# A minibinder for L-2-amino-thiazoline-4-carboxylic acid hydrolase

The target is L-2-amino-thiazoline-4-carboxylic acid hydrolase from a Thermoproteota archaeon.

Target sequence: MELGQQAQLRAEEAARIYAEIAERAFFKHTLDELRKVVGTKAAAVLVFRIVKTSMREAVEEVLPRGMVRDPLDAMMLCYKLFAAAGFPFEVEVVSDNTFRVAKCPHYRFTGRDPVACVACAATKAGALEALTGRSVAVVLEDGTRLGPRDAEIVVRRLTHMPSGDKYCTFKLELPREAGSKGEG

Starting binder sequence: MKKIKKFNAKAFLFFFFLSFLEQLLDVLINLSPGNPKERKKYQRRRDSLRKEKKEWRKLFKKR

Structure prediction before any mutation:
Amino acid sequence: MELGQQAQLRAEEAARIYAEIAERAFFKHTLDELRKVVGTKAAAVLVFRIVKTSMREAVEEVLPRGMVRDPLDAMMLCYKLFAAAGFPFEVEVVSDNTFRVAKCPHYRFTGRDPVACVACAATKAGALEALTGRSVAVVLEDGTRLGPRDAEIVVRRLTHMPSGDKYCTFKLELPREAGSKGEG
Amino acid sequence: MKKIKKFNAKAFLFFFFLSFLEQLLDVLINLSPGNPKERKKYQRRRDSLRKEKKEWRKLFKKR
């Protein structure tokens, strides 16, 4: 009884420590170190790839792949997973394909270095791939594309708080379905 | 979303970090083509992480 309670408390402390280490690695140290070696653009792409693959794998270890069909529903579940892992966002649904973030737990890093938000973009893309079973790319507000050219889901970032906007606003697009609309 | 109450946040975060380290080591291996001694050190660390990840997967499967 007491040993089970002590083990639970120690596991909770370890999880909190891992969350703090992971956050700093994703949003600061890995980007900073890779930037020194390969420059900012390449480092951002590498961080995106690393984090996206890792998040997809992590979600697949604990939840069935493809369990959520609708991309907006999958994104809202993603934010619940992030909150359960110790990273609560303030998120608002704007429409059936658009949501916005009013408060980001990573702002202490991304506010000082907006490029670090490629890691945030990557967590969304990776989790969304796991939950929907469909490929995901992210398009930033300047048109920069991260991820596969022919992705089944595109997460388009329309506004960006670290860049001076009030919200991070995202639109979920299904380009293959939009391209087939004219055929009927 | 009541089924997410069984979501194991600790396992999720732990696998996320292990997979992150594995992917980072893959990148470092690819960035060290002219240094075989350093590349081999990264490869050994990655292989160790892969083994550890397998062992953790077994443990969480037994839930």
């Amino acid at each position: 009884m007491e040993l089970g309670q002590q083990a639970q408390l120690r596991a909770e402390e370890a999880a909190r420590i891992y969350a703090e280490i992971a956050e700093r690695a994703f949003f600061k140290h890995t980007l900073d170190e890779l930037r020194k070696v390969v420059g900012t653009k390449a480092a951002a792409v590498l961080v995106f790839r690393i984090v996206k693959t890792s998040m997809r794998e992590a979600v697949e270890e604990v939840l069935p792949r493809g369990m959520v069909r609708d991309p907006l529903d999958a994104m809202m579940l993603c934010y619940k997973l992030f909150a359960a892992a110790g990273f609560p966002f303030e998120v608002e649904v704007v429409s059936d394909n658009t949501f916005r973030v009013a408060k980001c737990p990573h702002y202490r890093f991304t506010g000082r270095d907006p490029v670090a938000c490629v890691a945030c973009a990557a967590t969304k893309a990776g989790a969304l791939e796991a939950l929907t079973g469909r490929s995901v790319a992210v398009v930033l507000e300047d048109g920069t594309r991260l991820g596969p050219r022919d992705a089944e889901i595109v997460v388009r970032r329309l506004t960006h708080m670290p860049s001076g906007d009030k919200y991070c606003t995202f639109k979920l697009e299904l380009p293959r379905e939009a391209g087939s609309k004219g055929e009927g | 979303m009541k089924k997410i109450k069984k979501f194991n946040a600790k396992a999720f975060l732990f696998f996320f970090f292990l997979s992150f380290l594995e992917q980072l080591l893959d990148v470092l291996i690819n960035l060290s083509p002219g240094n075989p001694k350093e590349r081999k050190k990264y490869q050994r660390r990655r292989d160790s992480l892969r083994k550890e990840k397998k062992e953790w997967r077994k443990l969480f499967k037994k839930r």

All structures and binding effects described here are predicted by computation, not measured in a laboratory.

## Round 1: R57N

The binder mutation R57N scores below the starting design, which serves as the baseline. R57, in the binder's second helix, lies against target E61 and forms a salt bridge with it. Asparagine is shorter and uncharged, and only grazes that glutamate. Losing the charge pair probably explains the result, and R57 stays.

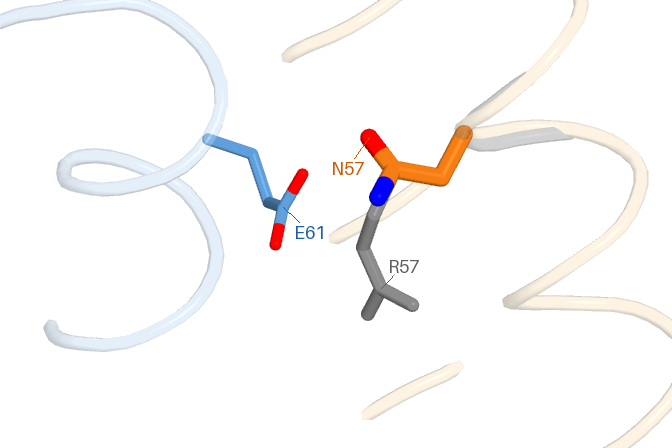
R57N beside target E61, with the old side chain in gray, the new one in orange and target residues in blue. Here and below, any dashes link polar atoms that lie close in one sampled model; only those that persist from model to model count as bonds in the text.

## Round 2: F17I

F17I leaves predicted binding essentially unchanged. In the binder's first helix, F17 rests against target I21 and A22. Isoleucine keeps A22 and trades I21 for target Y18, suggesting that this patch accepts a branched hydrophobic side chain as readily as a ring. A tie does not replace the baseline, so F17 remains.

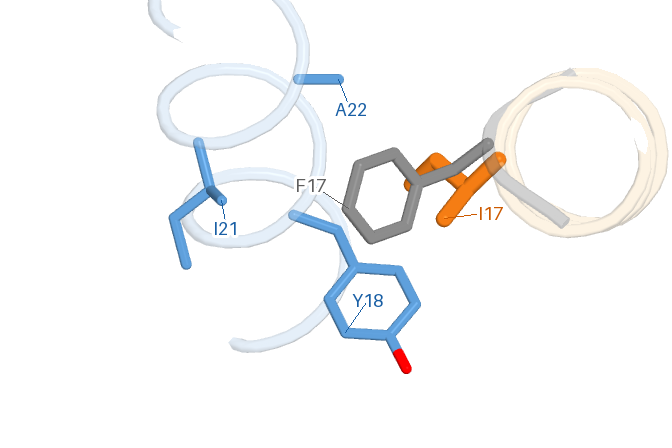
F17I with target Y18, I21 and A22.

## Round 3: F20V

F20V brings a large predicted loss. The first-helix ring of F20 nestles among target A25, F26, T30, I50 and V51. Valine keeps the backbone hydrogen bond to target S54 and leans on that serine, but gives up the ring's contacts. Farther along the helix, binder L31 also loses target V38.

Valine is hydrophobic, but it appears too small to fill this pocket. The baseline keeps F20.

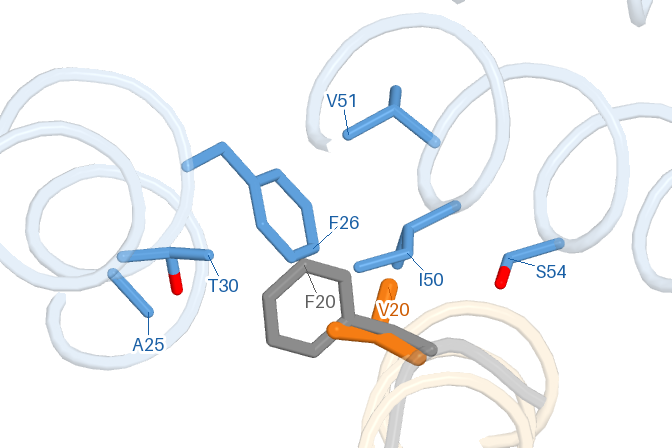
F20V with target A25, F26, T30, I50, V51 and S54.

## Round 4: F14M

F14M scores level with the baseline. Phenylalanine and methionine both lie against target Y18 from this first-helix position, so a flexible nonpolar chain seems able to stand in for the ring. The mutation is not carried forward.

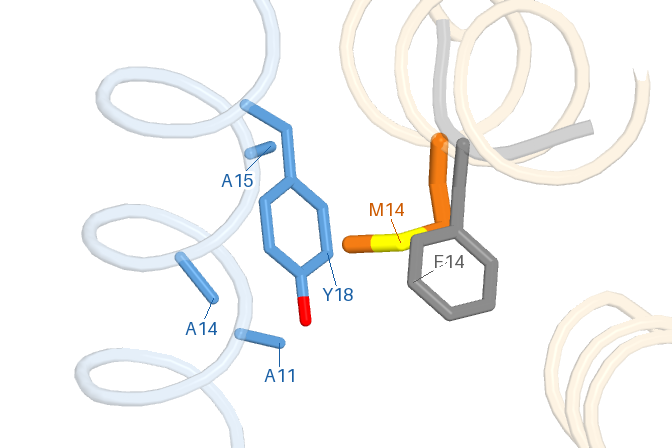
F14M with target A11, A14, A15 and Y18.

## Round 5: Q23N

Q23N makes little difference to predicted binding. Q23, in the first helix, contacts target I50 and T53. The shorter asparagine keeps T53, loses I50 and forms hydrogen bonds with target S54 and E57. New hydrogen bonds need not help, since they replace bonds to water, and here they may simply offset the lost packing. Q23 stays.

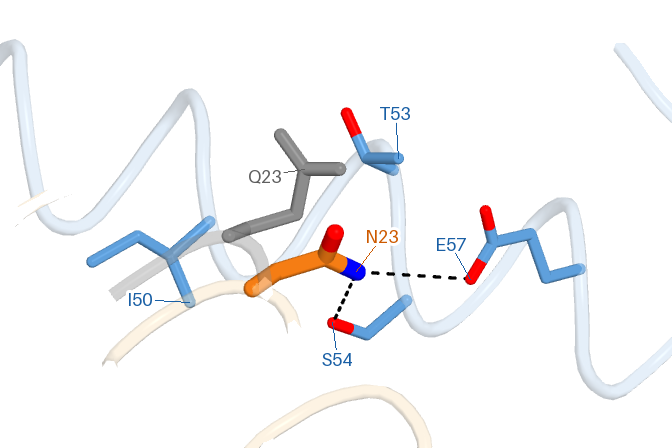
Q23N with target I50, T53, S54 and E57.

## Round 6: W56F

W56F is predicted to boost binding. Neither ring at this second-helix position touches the target consistently, so direct contacts do not explain the gain. The differences lie elsewhere, as binder F15 and F60 both come to rest against target V62.

One possible reading is that the smaller ring lets the binder's helices settle more closely onto the target. The W56F design becomes the baseline.

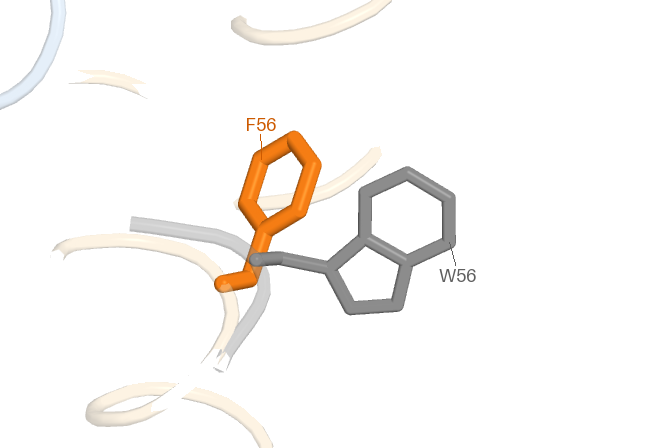
W56F, with no target residue near enough to be shown.

## Round 7: F16L

With F16L, the design scores about the same as the new baseline. F16 reaches from the first helix to target F26, V51, S54, M55 and A58, and leucine keeps all but V51. Nearby, binder L13 gains target A19 and binder F14 gains target Y18, while binder A9 loses target A84 and binder F20 loses target V51.

Leucine seems to fill enough of this mostly nonpolar site, helped perhaps by small adjustments around it. F16 is retained.

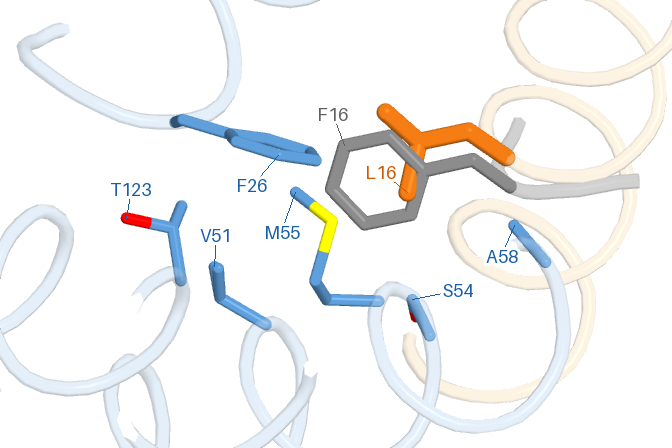
F16L with target F26, V51, S54, M55, A58 and T123.

## Round 8: F20Y

F20Y yields neither a predicted gain nor a loss. Tyrosine preserves the contacts with target A25, F26 and I50 and the backbone hydrogen bond to target S54. It loses target V51 and now meets target T30 through a hydrogen bond. Binder K61 also gains a hydrogen bond to the backbone of target E61.

Set beside F20V, this suggests that the pocket needs a bulky side chain and can accommodate a hydroxyl. The baseline is unchanged.

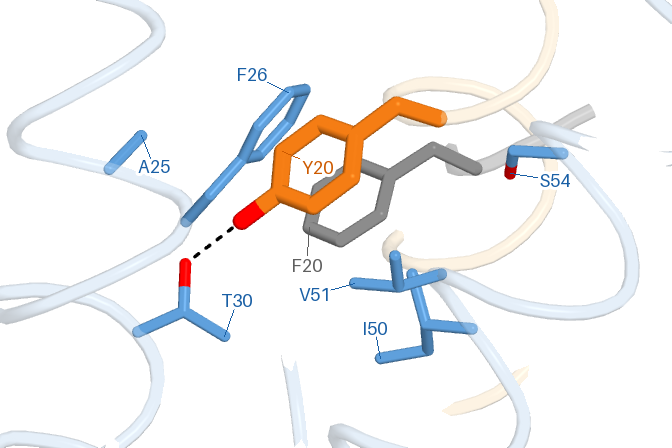
F20Y with target A25, F26, T30, I50, V51 and S54.

## Round 9: S19P

S19P is predicted to diminish binding sharply. S19 sits midway along the first helix, where it touches target S54, makes a backbone hydrogen bond with it and also hydrogen bonds to target E57. With proline, the binder cannot be placed reliably on the target, so its new contacts are unknown.

Proline lacks both serine's hydroxyl and the backbone NH that sustains a helix. It probably distorts the main binding helix, although the two effects cannot be separated here. S19 stays.

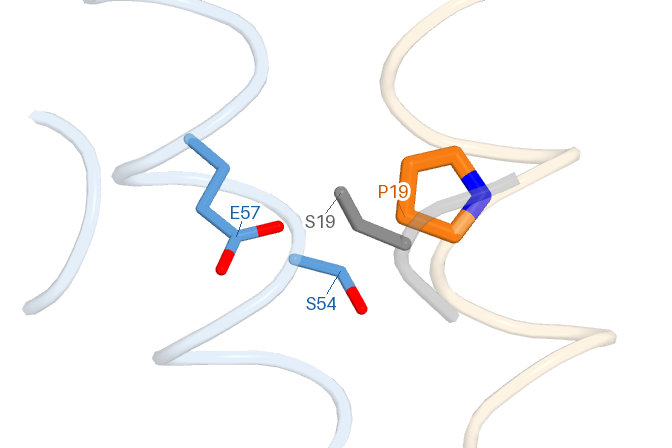
S19P with target S54 and E57.

## Round 10: F15Y

F15Y results in a predicted loss. Both rings lie against target A58, E61 and V62 from the first helix, and binder F14 even gains target Y18, so the contacts offer no explanation. The added hydroxyl may be partly buried without a hydrogen-bond partner. The baseline keeps F15.

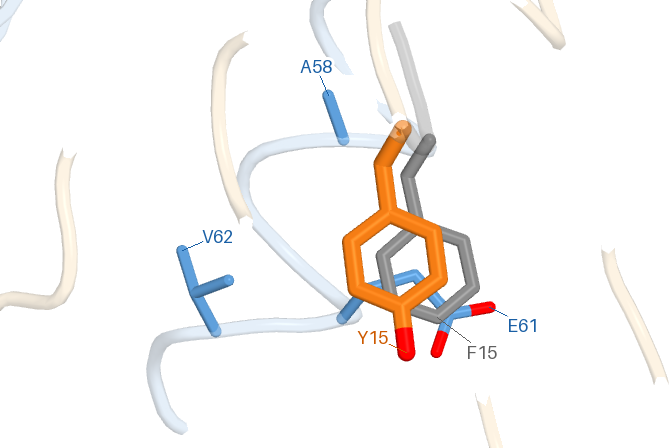
F15Y with target A58, E61 and V62.

## Round 11: K3E

K3E has no appreciable effect on predicted binding. Position 3 lies in the binder's N-terminal loop, and neither lysine nor glutamate holds a lasting contact with the target. Binder K61 gains a hydrogen bond to the backbone of target E61, without evident benefit. Charge seems unimportant at position 3, and K3 remains.

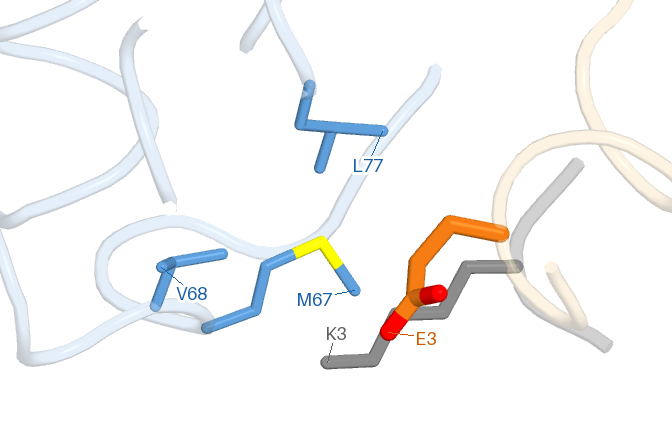
K3E with target M67, V68 and L77.

## Round 12: K3F

K3F scores on a par with the baseline. Unlike lysine, phenylalanine reaches M67 in a target loop. Binder F14 gains target Y18, and binder K61 again bonds to the backbone of target E61. A nonpolar contact between loops may be too mobile to contribute much, and the mutation is set aside.

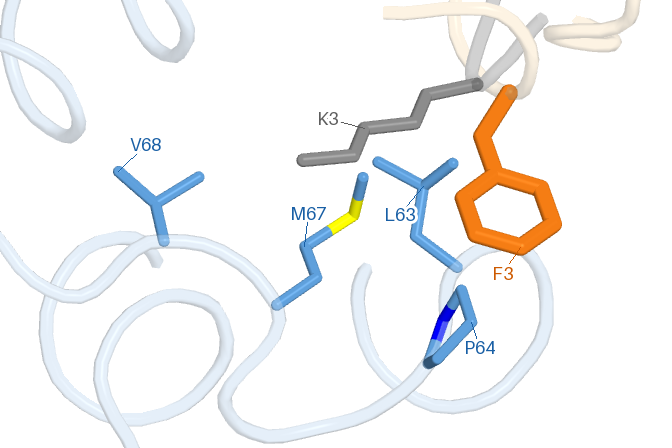
K3F with target L63, P64, M67 and V68.

## Round 13: A9E

After A9E, predicted binding holds steady. Alanine and glutamate both touch target A84 from the start of the first helix. Tolerance of a larger, charged side chain suggests a position at the rim of the interface, where the carboxylate can stay in water. A9 is kept.

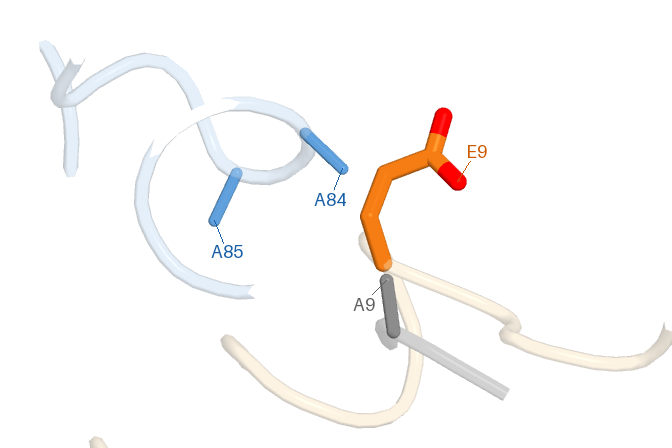
A9E with target A84 and A85.

## Round 14: F7I

F7I scores close to the baseline. F7, in the N-terminal loop, contacts target V62, L63, L81 and A84, whereas isoleucine leaves that patch and merely brushes target Q8. Binder F12 picks up target L81, which may partly compensate. A well-packed residue can thus be replaceable, perhaps because a loop is free to rearrange. F7 stays.

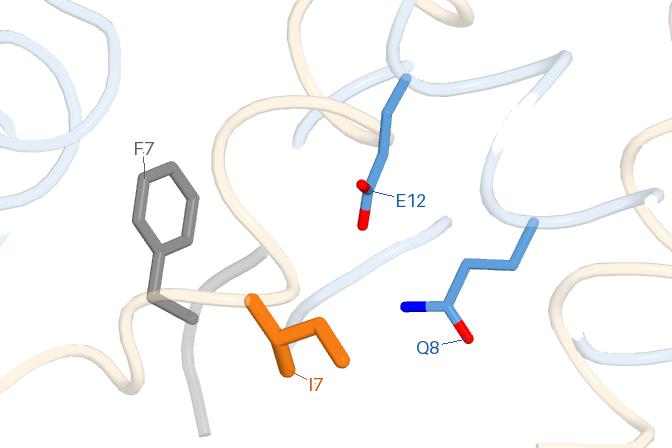
F7I with target Q8 and E12, with the old binder superposed on the new pose.

## Round 15: F14Y

F14Y produces a predicted gain. In the current baseline, F14 has no consistent partner on the target, although it touches target Y18 in several other variants. Tyrosine settles against target R10 and A14.

Methionine, tried before W56F, stayed with target Y18 and made no difference. Tyrosine may do better because a ring with a polar tip suits a surface that combines alanine with arginine's long chain and charged end. F14Y joins W56F in the baseline.

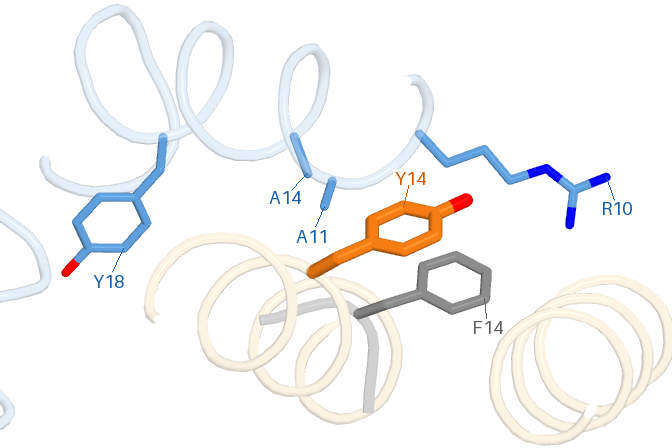
F14Y with target R10, A11, A14 and Y18.

## Round 16: L49Y

L49Y is neutral for predicted binding. Neither leucine nor tyrosine at this second-helix position engages the target steadily, so the added ring appears to have nothing to bind. The baseline retains L49.

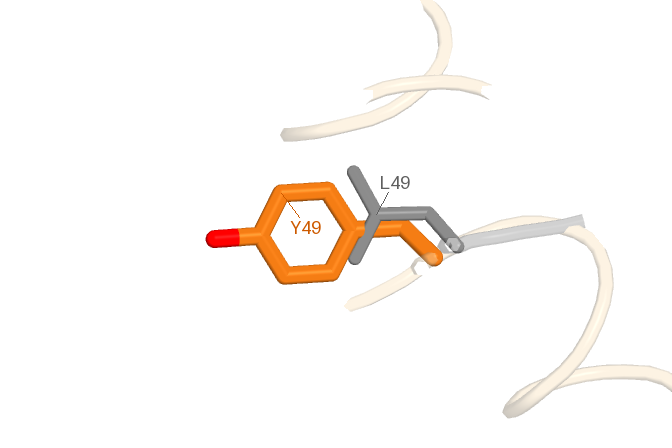
L49Y, with no target residue within range of the view.

## Round 17: K61R

K61R scores neither above nor below the baseline. Near the end of the second helix, lysine and arginine each form a salt bridge with target E61. Unlike R57N, this mutation preserves the positive charge, which probably accounts for the tie. K61 stays.

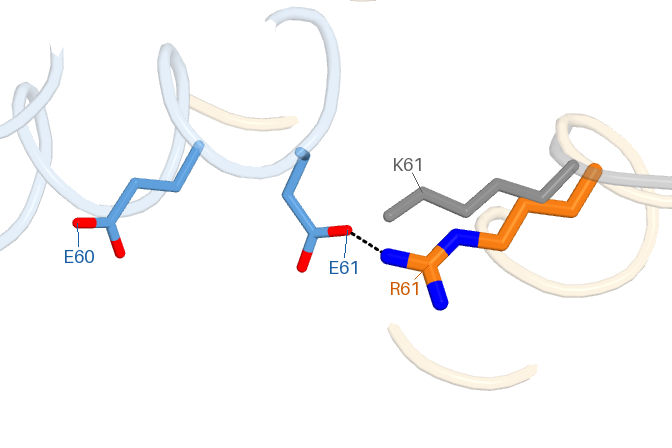
K61R with target E60 and E61.

## Round 18: L24Y

L24Y leaves the design about even with the baseline in predicted binding. L24, in the first helix, only skims target T30 and I50. Tyrosine makes fuller contact with both and reaches target L34. The contacts do not reveal why this extra packing brings no gain, and L24 is kept.

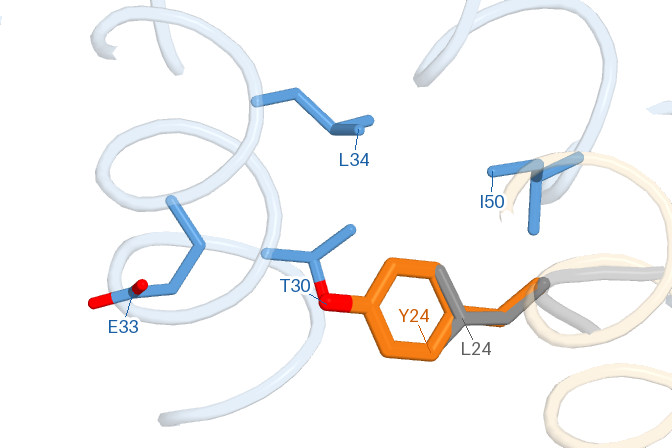
L24Y with target T30, E33, L34 and I50.

## The resulting design

The best design is F14Y/W56F, which scores far above the starting binder and has a confidently modelled interface.

Final binder sequence: MKKIKKFNAKAFLYFFFLSFLEQLLDVLINLSPGNPKERKKYQRRRDSLRKEKKEFRKLFKKR

In this model, the second helix also meets the target's N-terminal helix. Binder F56, which had no consistent contact when introduced, now lies against target A7 and R10. Binder E52 forms a salt bridge with target R10, and binder L59 touches target L3. The gain from F14Y may therefore extend beyond the tyrosine's own contacts.

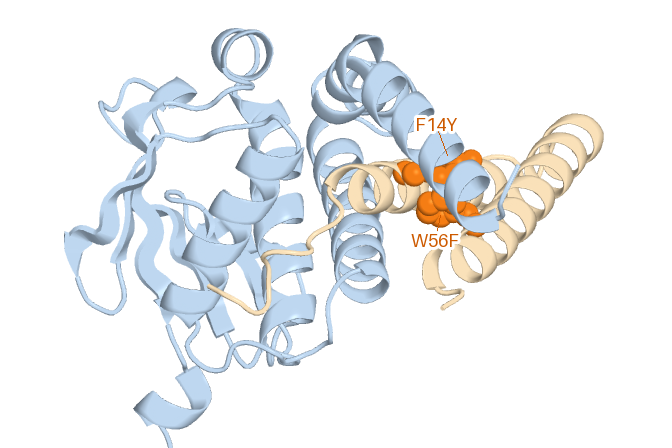
The final complex, with the target in pale blue, the binder in pale orange and the F14Y/W56F side chains as orange spheres.

## What this target wants from a binder

The predictions favor an unbroken helix that lays large hydrophobic side chains against the target's helices. Binder position 20 does best with phenylalanine or tyrosine, in the pocket lined by target F26, T30 and I50. Binder F12 and F16 cover the surface around target M55 and A58, although F12 is untested and leucine also serves at 16. Phenylalanine is preferred at binder position 15, against target A58, E61 and V62, while tyrosine is preferred at 14, against target R10 and A14. At binder position 56, phenylalanine is favored over tryptophan.

Among polar contacts, the predictions favor keeping binder S19 beside target S54 and E57, and positive charge facing target E61. Binder R57 supplies that charge, together with either lysine or arginine at 61. Binder positions 3, 7, 9, 17, 23, 24 and 49 tolerate the mutations tried, even when their contacts change.

The changes to avoid, by these predictions, are proline at binder position 19 and a small side chain such as valine at 20. Tyrosine at 15 and removal of the arginine at 57 carry smaller but clear predicted losses.